A proline sits on a largely nonpolar loop beside a beta strand in our target, a bacterial transcriptional accessory protein. We start with an 88-residue minibinder that lays a helix against that loop and pairs a strand of its own with the target's. Every structure and binding outcome here is computed, not measured.

Target: MEDDKRPKGQINIDLKEDIAQGIYSNLAIITHSSAEFVLDFVRVMPGVPKAEVKSRIILTPEHAKRFMNALKDNISKFESMHGQIKKTDDGGPMMPMNFGGPTAQA

Starting binder: GVSPAFERMNPEALYNILGSPAMFRALIRTLERVAKRLDPRLRRALERYIRRLKRELRSRPPDDEPPKYRPSASIDDNGNMFIVLSQQ

Predicted complex (target, then binder):
């Protein structure tokens, strides 16, 4: 064909149908070494006594941290549109909130 | 009505992925804490599910090793559960 339609710097992303269906996951395992973070996504199903890892994602520590921050930002956008997501999980340590500083008479 | 989705997570499969009695006990304690924050319908359903997990645990050989992961769990308003096992 006569035209080169490939713009410089543009990434073409193809989403195959078997990937587009996605993976439902109800359990994740997060591990790391000094070199890698590993995210394993599992589906625990009814009537099946064995659960398998359905997807394994491997990230460098820097990439894992960047991913966490990007997800946090996306969650903030979701919450400004839909209200806060309820905390029903056993969260990590809470930061102390007892600031005993003087409320100067101002 | 419709039963919450978390009741469909097979306890035997969950035990097998967790890999030890200590991990299973840690998850059960986590779910007991989660139950306290649920509305009454979901709380009763989760308490029934926890009893199924305890029965599965009793059918397994005991183990004194500490848990390898810190479990956390959440249940949404539709009864979908998500469990995260994080390396300590």

Each step mutates the baseline, meaning the best design so far. Mutated residues always belong to the binder, and the residues they touch belong to the target.

## Step 1: Helix and strands

R37P+R70M+M81H+F82I changes four residues. Phe82, on the binder's second strand, packs against Ser25 through Ala28, and Met81 grazes Asn26. Arg37, in the second helix, brushes Asp89 through Gly91, while Arg70 has no steady partner.

In this variant, the predicted bond with the target is far weaker than in the baseline. No reliable pose emerges. Losing the broad aromatic ring could be responsible, as could putting proline in a helix.

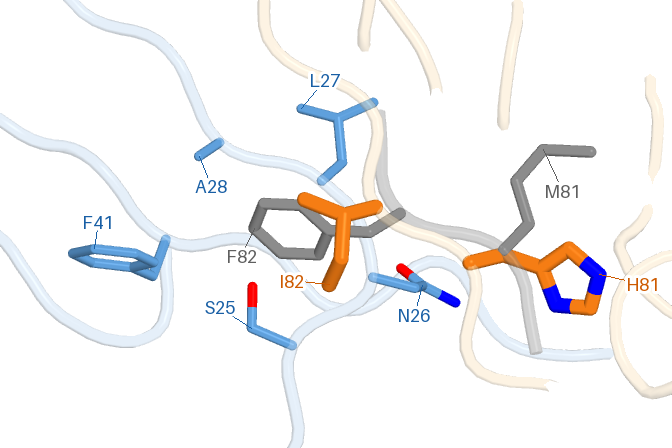
F82I and M81H overlaid on the earlier pose near target Ser25 through Ala28, with old side chains gray, new ones orange and target residues blue. Each close-up shows one of several predicted models, with close polar atoms joined by dashes; the text goes by what most predictions agree on, which may be fewer bonds.

## Step 2: Position 9

M9R replaces a loop methionine that rests on Asn26 and Val44. Carrying it, the binder forms a weaker predicted interaction than the baseline does.

Arginine keeps both contacts and adds a hydrogen bond to Asn26's backbone, while binder Val34 gains Asp90. The contacts don't explain the loss, though a charge beside nonpolar Val44 may be costly.

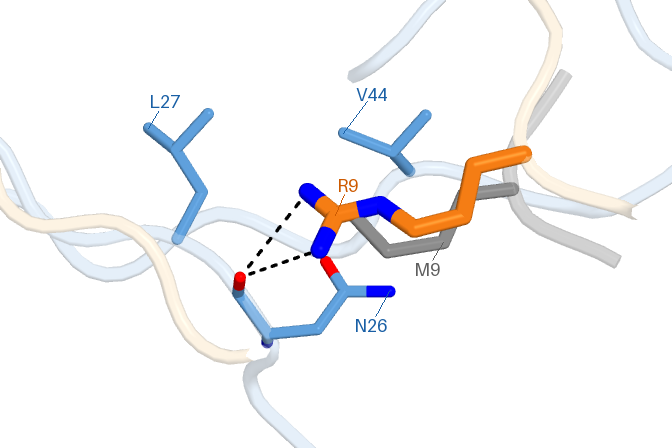
M9R beside target Asn26, Leu27 and Val44.

## Step 3: Positions 14 and 87

Next is L14G+Q87L. Leu14, in the first helix, grazes Leu27 and Val44. Gln87, on the second strand, pairs backbones with Ile30, packs on Thr31 and His32, and hydrogen-bonds to His32's backbone.

The computed verdict is greatly reduced binding, with no trustworthy pose. Leucine's side chain cannot form hydrogen bonds, and glycine may loosen the helix.

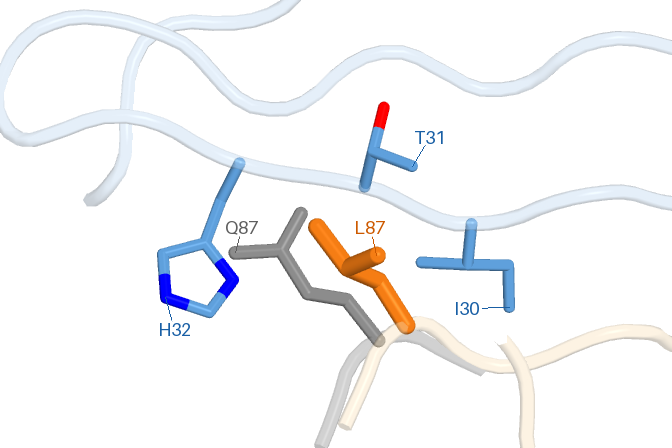
Q87L overlaid on the earlier pose near target Ile30, Thr31 and His32.

## Step 4: Around position 69

L14F+Y69L+R70K+A73V combines a change at Leu14 with three on the first strand. There, Tyr69 packs on Ile29 and Thr31, Arg70 has no steady contact, and Ala73 brushes Thr88 and Asp89. The variant is predicted to associate less readily than the baseline.

Leu69 only skims Ile29 through Thr31, and the other replacements touch little or nothing. Binder Ile17 gains Val44, but binder Phe82 loses Leu27. Thinner packing along the target's strand is a plausible cause.

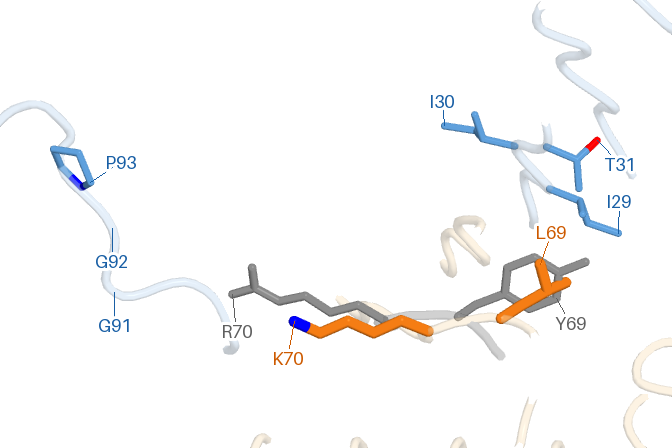
Y69L and R70K near target Ile29 through Thr31 and Gly91 through Pro93.

## Step 5: Position 71

P71I replaces a first-strand proline with no steady target contact. The modelled bond is about as strong as in the baseline, so the mutation is not kept.

Isoleucine finds no partner either, which probably explains the tie. Binder Tyr69 loses Thr31 at no evident cost.

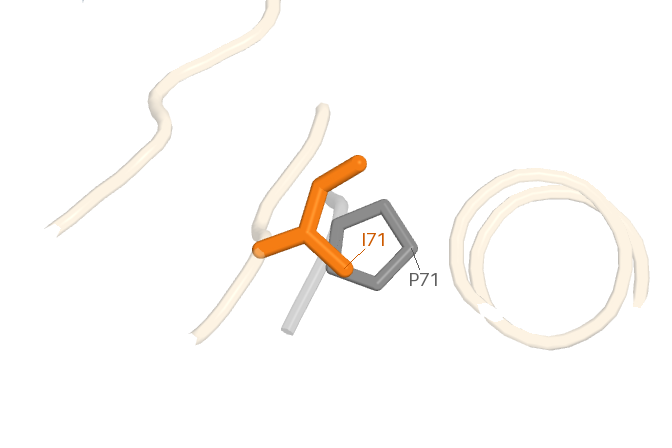
P71I, with no target residue close enough to draw.

## Step 6: Two serines

S72H+S74Y enlarges two first-strand residues: Ser72 grazes Asp90, and Ser74 grazes Thr88 and Asp89. With this pair, the binder's predicted interaction is weaker than the baseline's.

His72 still just reaches Asp90, Tyr74 has no steady contact, and binder Phe82 loses Ser25 and Leu27. The added bulk may disturb how the strands sit.

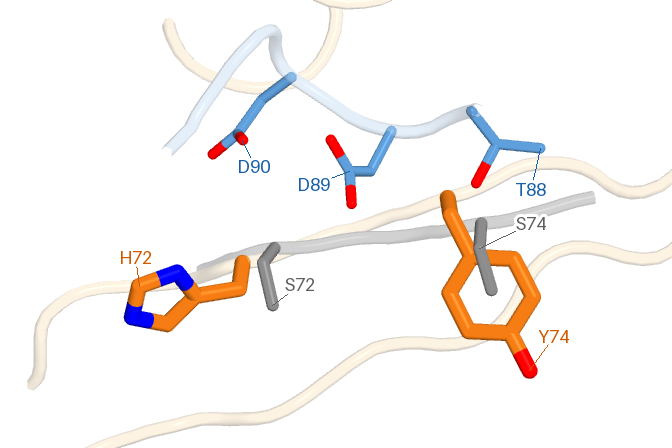
S72H and S74Y near target Thr88, Asp89 and Asp90.

## Step 7: Both helices

L14R+R37M swaps two residues that lightly touch the target, Leu14 at Leu27 and Val44, and Arg37 at Asp89 through Gly91. The predicted verdict is reduced binding.

The binder takes a different pose, and neither new residue holds a contact. The pair puts a charge near a nonpolar patch and removes one near two aspartates; either could hurt.

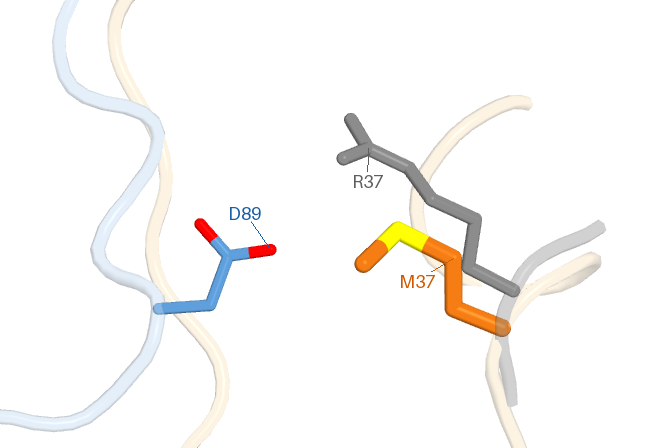
R37M near target Asp89, with the old binder overlaid on the new pose.

## Step 8: Position 17

I17V trims one carbon from a first-helix residue that packs on Val42. This variant is expected to associate more readily and becomes the baseline.

Val17 packs on Leu27 instead. The shorter side chain stays nonpolar and may let the helix settle more comfortably against the target's strand.

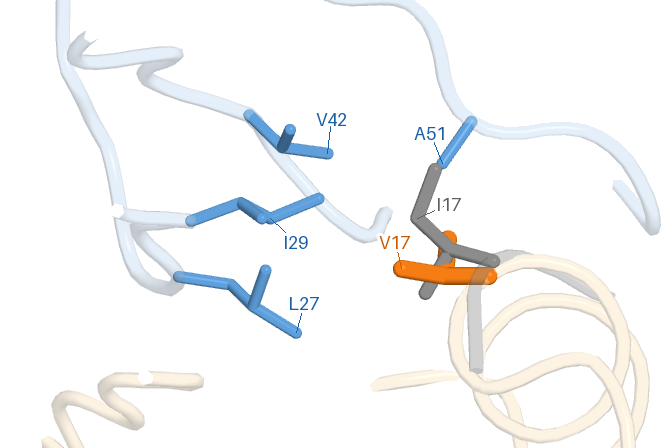
I17V among target Leu27, Ile29, Val42 and Ala51.

## Step 9: Loop, helix and strand

In R8K+V34L+F82M+S86L, loop residue Arg8 starts on Pro46 and helical Val34 has no steady partner. Phe82 covers Ser25 through Ala28, and nearby Ser86 grazes Ile30. The variant's predicted bond is weaker than the baseline's.

Yet contacts spread. Lys8 keeps Pro46, Leu34 reaches Thr88 through Asp90, and Leu86 packs on Ile30. Binder Val17 gains Ala51, and binder Thr30 and Arg37 gain Asp90. Met82 does lose Ser25, so the missing ring may outweigh these additions.

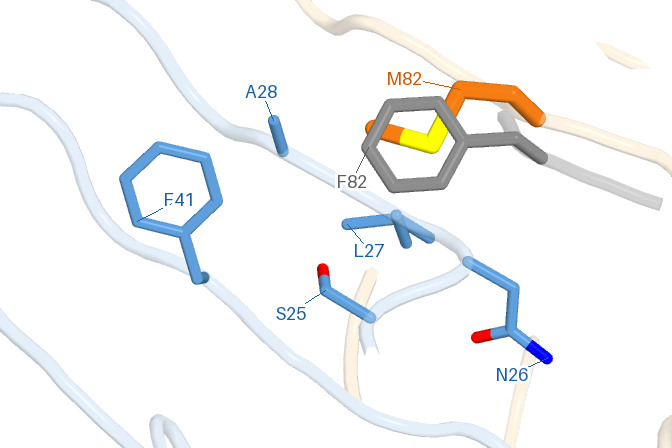
F82M beside target Ser25 through Ala28 and Phe41.

## Step 10: Positions 37 and 85

R37L+L85N makes one site nonpolar and another polar. Arg37 brushes Lys87 through Asp89. Leu85, on the second strand, packs on Leu27 and Ile29 and pairs backbones with Ala28 and Ile30.

The binder's computed interaction is far weaker than the baseline's, with no dependable pose. Asparagine likely suits that greasy patch poorly, though losing Arg37 may contribute.

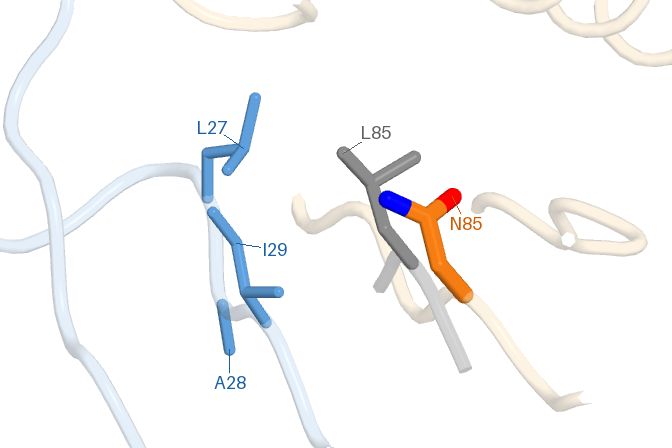
L85N overlaid on the earlier pose near target Leu27, Ala28 and Ile29.

## Step 11: The N-terminal loop

A5E+N10V changes Ala5, which has no steady contact, and Asn10, which skims Val44 through Pro49. The predicted verdict is improved binding, and both mutations join the baseline.

Val10 packs on Gly47, Val48 and Pro49, while Glu5 has no steady partner. Binder Arg8 gains a backbone hydrogen bond with Gly47, and binder Asn16 loses its bond to Pro49. Valine plausibly matches this nonpolar loop better, but it is not tested alone.

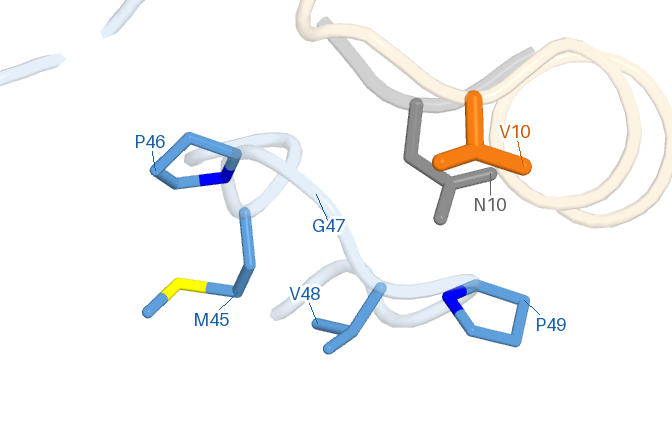
N10V beside the target loop from Met45 to Pro49.

## Step 12: Around position 30

M23A+T30V+S74A+N80R starts from light contacts. In the second helix, Met23 has no steady partner and Thr30 grazes Asp90. On the strands, Ser74 brushes Thr88 and Asn80 brushes Tyr24. The variant is predicted to associate more readily, so all four carry forward.

Val30 packs on Asp89, while the other three sites keep the same contacts or lack of them. Binder Ala73 gains a backbone hydrogen bond with Asp89, although binder Tyr69 loses Thr31 and binder Gln87 loses packing on His32. A closer fit to the acidic loop may explain the gain.

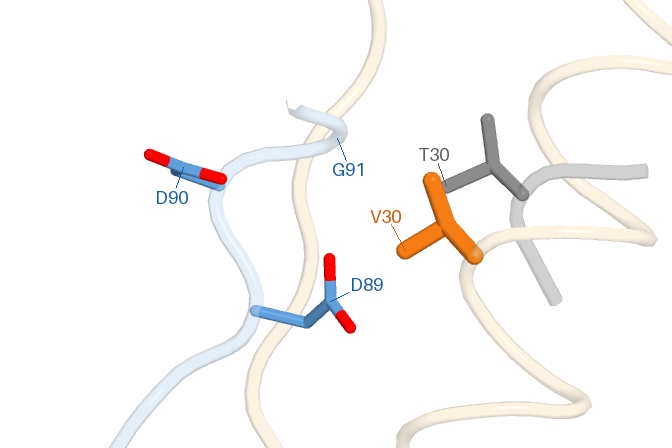
T30V near target Asp89, Asp90 and Gly91.

## Step 13: Position 12

E12V replaces a first-helix glutamate that packs on Pro49. The modelled bond is about as strong as before, and the baseline stays.

Valine also packs on Pro49, while binder Val10 loses that contact. The charge at position 12 seems dispensable.

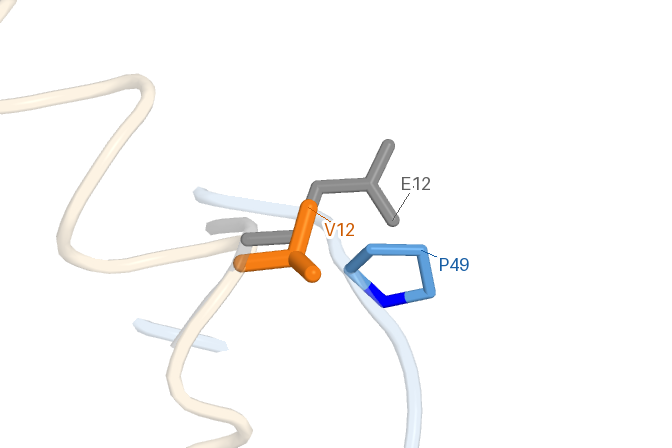
E12V beside target Pro49.

## Step 14: Two aromatics

Y69V+F82P removes the rings that rest on Ile29 and on Ser25 through Ala28, respectively. Carrying both mutations, the binder forms a far weaker predicted interaction than the baseline does.

No credible pose appears. Besides the lost packing surface, proline may distort the strand that pairs with the target.

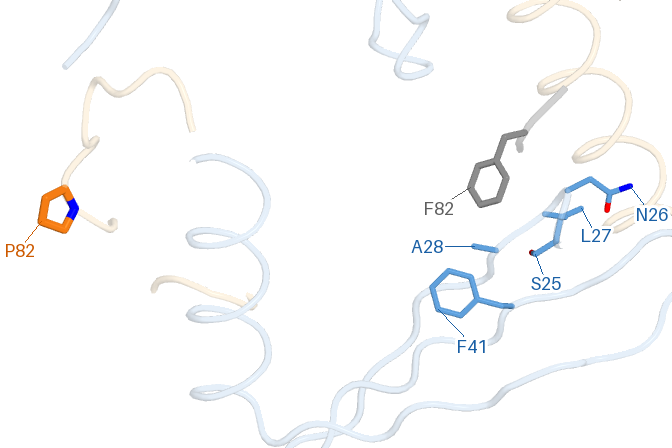
F82P overlaid on the earlier pose near target Ser25 through Ala28.

## Step 15: Around the proline and strand

V10I+E12S+A13L+L85R alters three residues that touch Pro49, plus Leu85, which sits on Leu27 and Ile29. The computed verdict is sharply reduced binding.

Without a reliable pose, the cause is uncertain. Arg85 would bring charge into a nonpolar patch, and Leu13 might crowd the proline.

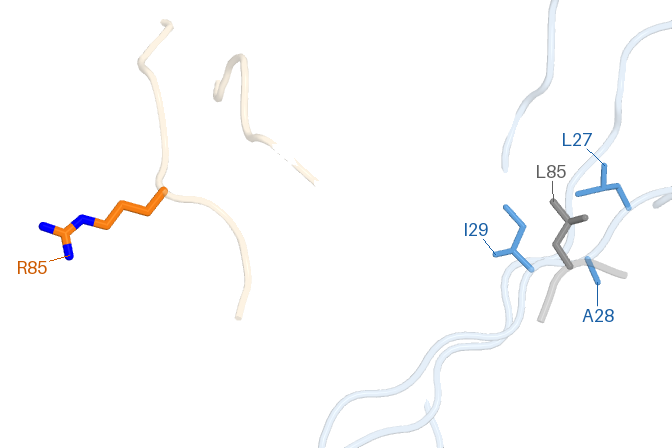
L85R overlaid on the earlier pose near target Leu27, Ala28 and Ile29.

## Step 16: Four polar replacements

Before A13S+V30Y+R37Y+S86N, Ala13 packs on Pro49, Val30 packs on Asp89, Arg37 forms a salt bridge with Asp89, and Ser86 grazes Ile30. The variant is predicted to associate far less readily than the baseline.

It yields no convincing pose. Two tyrosines may crowd the acidic loop while giving up the salt bridge, and serine may suit Pro49 less well than alanine.

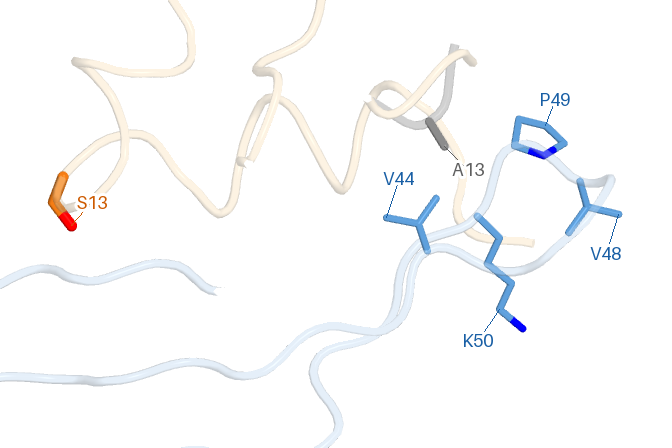
A13S overlaid on the earlier pose near target Val44, Val48, Pro49 and Lys50.

## What this target wants

The best design comes from step 12 and carries A5E+N10V+I17V+M23A+T30V+S74A+N80R. It is predicted to bind far better than the start, through a confidently modelled interface.

Final binder: GVSPEFERMVPEALYNVLGSPAAFRALIRVLERVAKRLDPRLRRALERYIRRLKRELRSRPPDDEPPKYRPSAAIDDNGRMFIVLSQQ

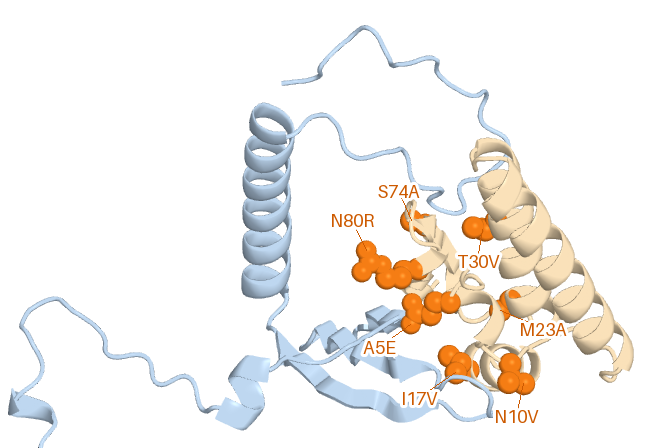
The final complex, with the target pale blue, the binder pale orange and side chains changed from the start as orange spheres.

The predictions favor an intact binder strand whose Ile83, Leu85 and Gln87 pair backbones with target Asn26, Ala28 and Ile30. Around it, they favor nonpolar Leu85, polar Gln87 and aromatic rings at binder positions 69 and 82, though these four are only ever changed alongside other mutations.

Single mutations give the clearest evidence: valine beats isoleucine at binder position 17, methionine beats arginine at 9, and positions 12 and 71 tolerate the swaps tried. The target's Pro49 loop appears to suit compact nonpolar residues such as Val10 and Ala13. In the final model, target Asp89 takes packing from binder Val30 and salt bridges from Arg33 and Arg37. Binder Asp77 also pairs with target Lys86, and binder Glu5 hydrogen-bonds to target Tyr24.

The predictions argue against prolines in the binder's contacting helix or pairing strand, polar or charged groups facing target Leu27 and Ile29, and extra bulk at binder positions 72 and 74. They also show that more contacts alone need not mean better predicted binding.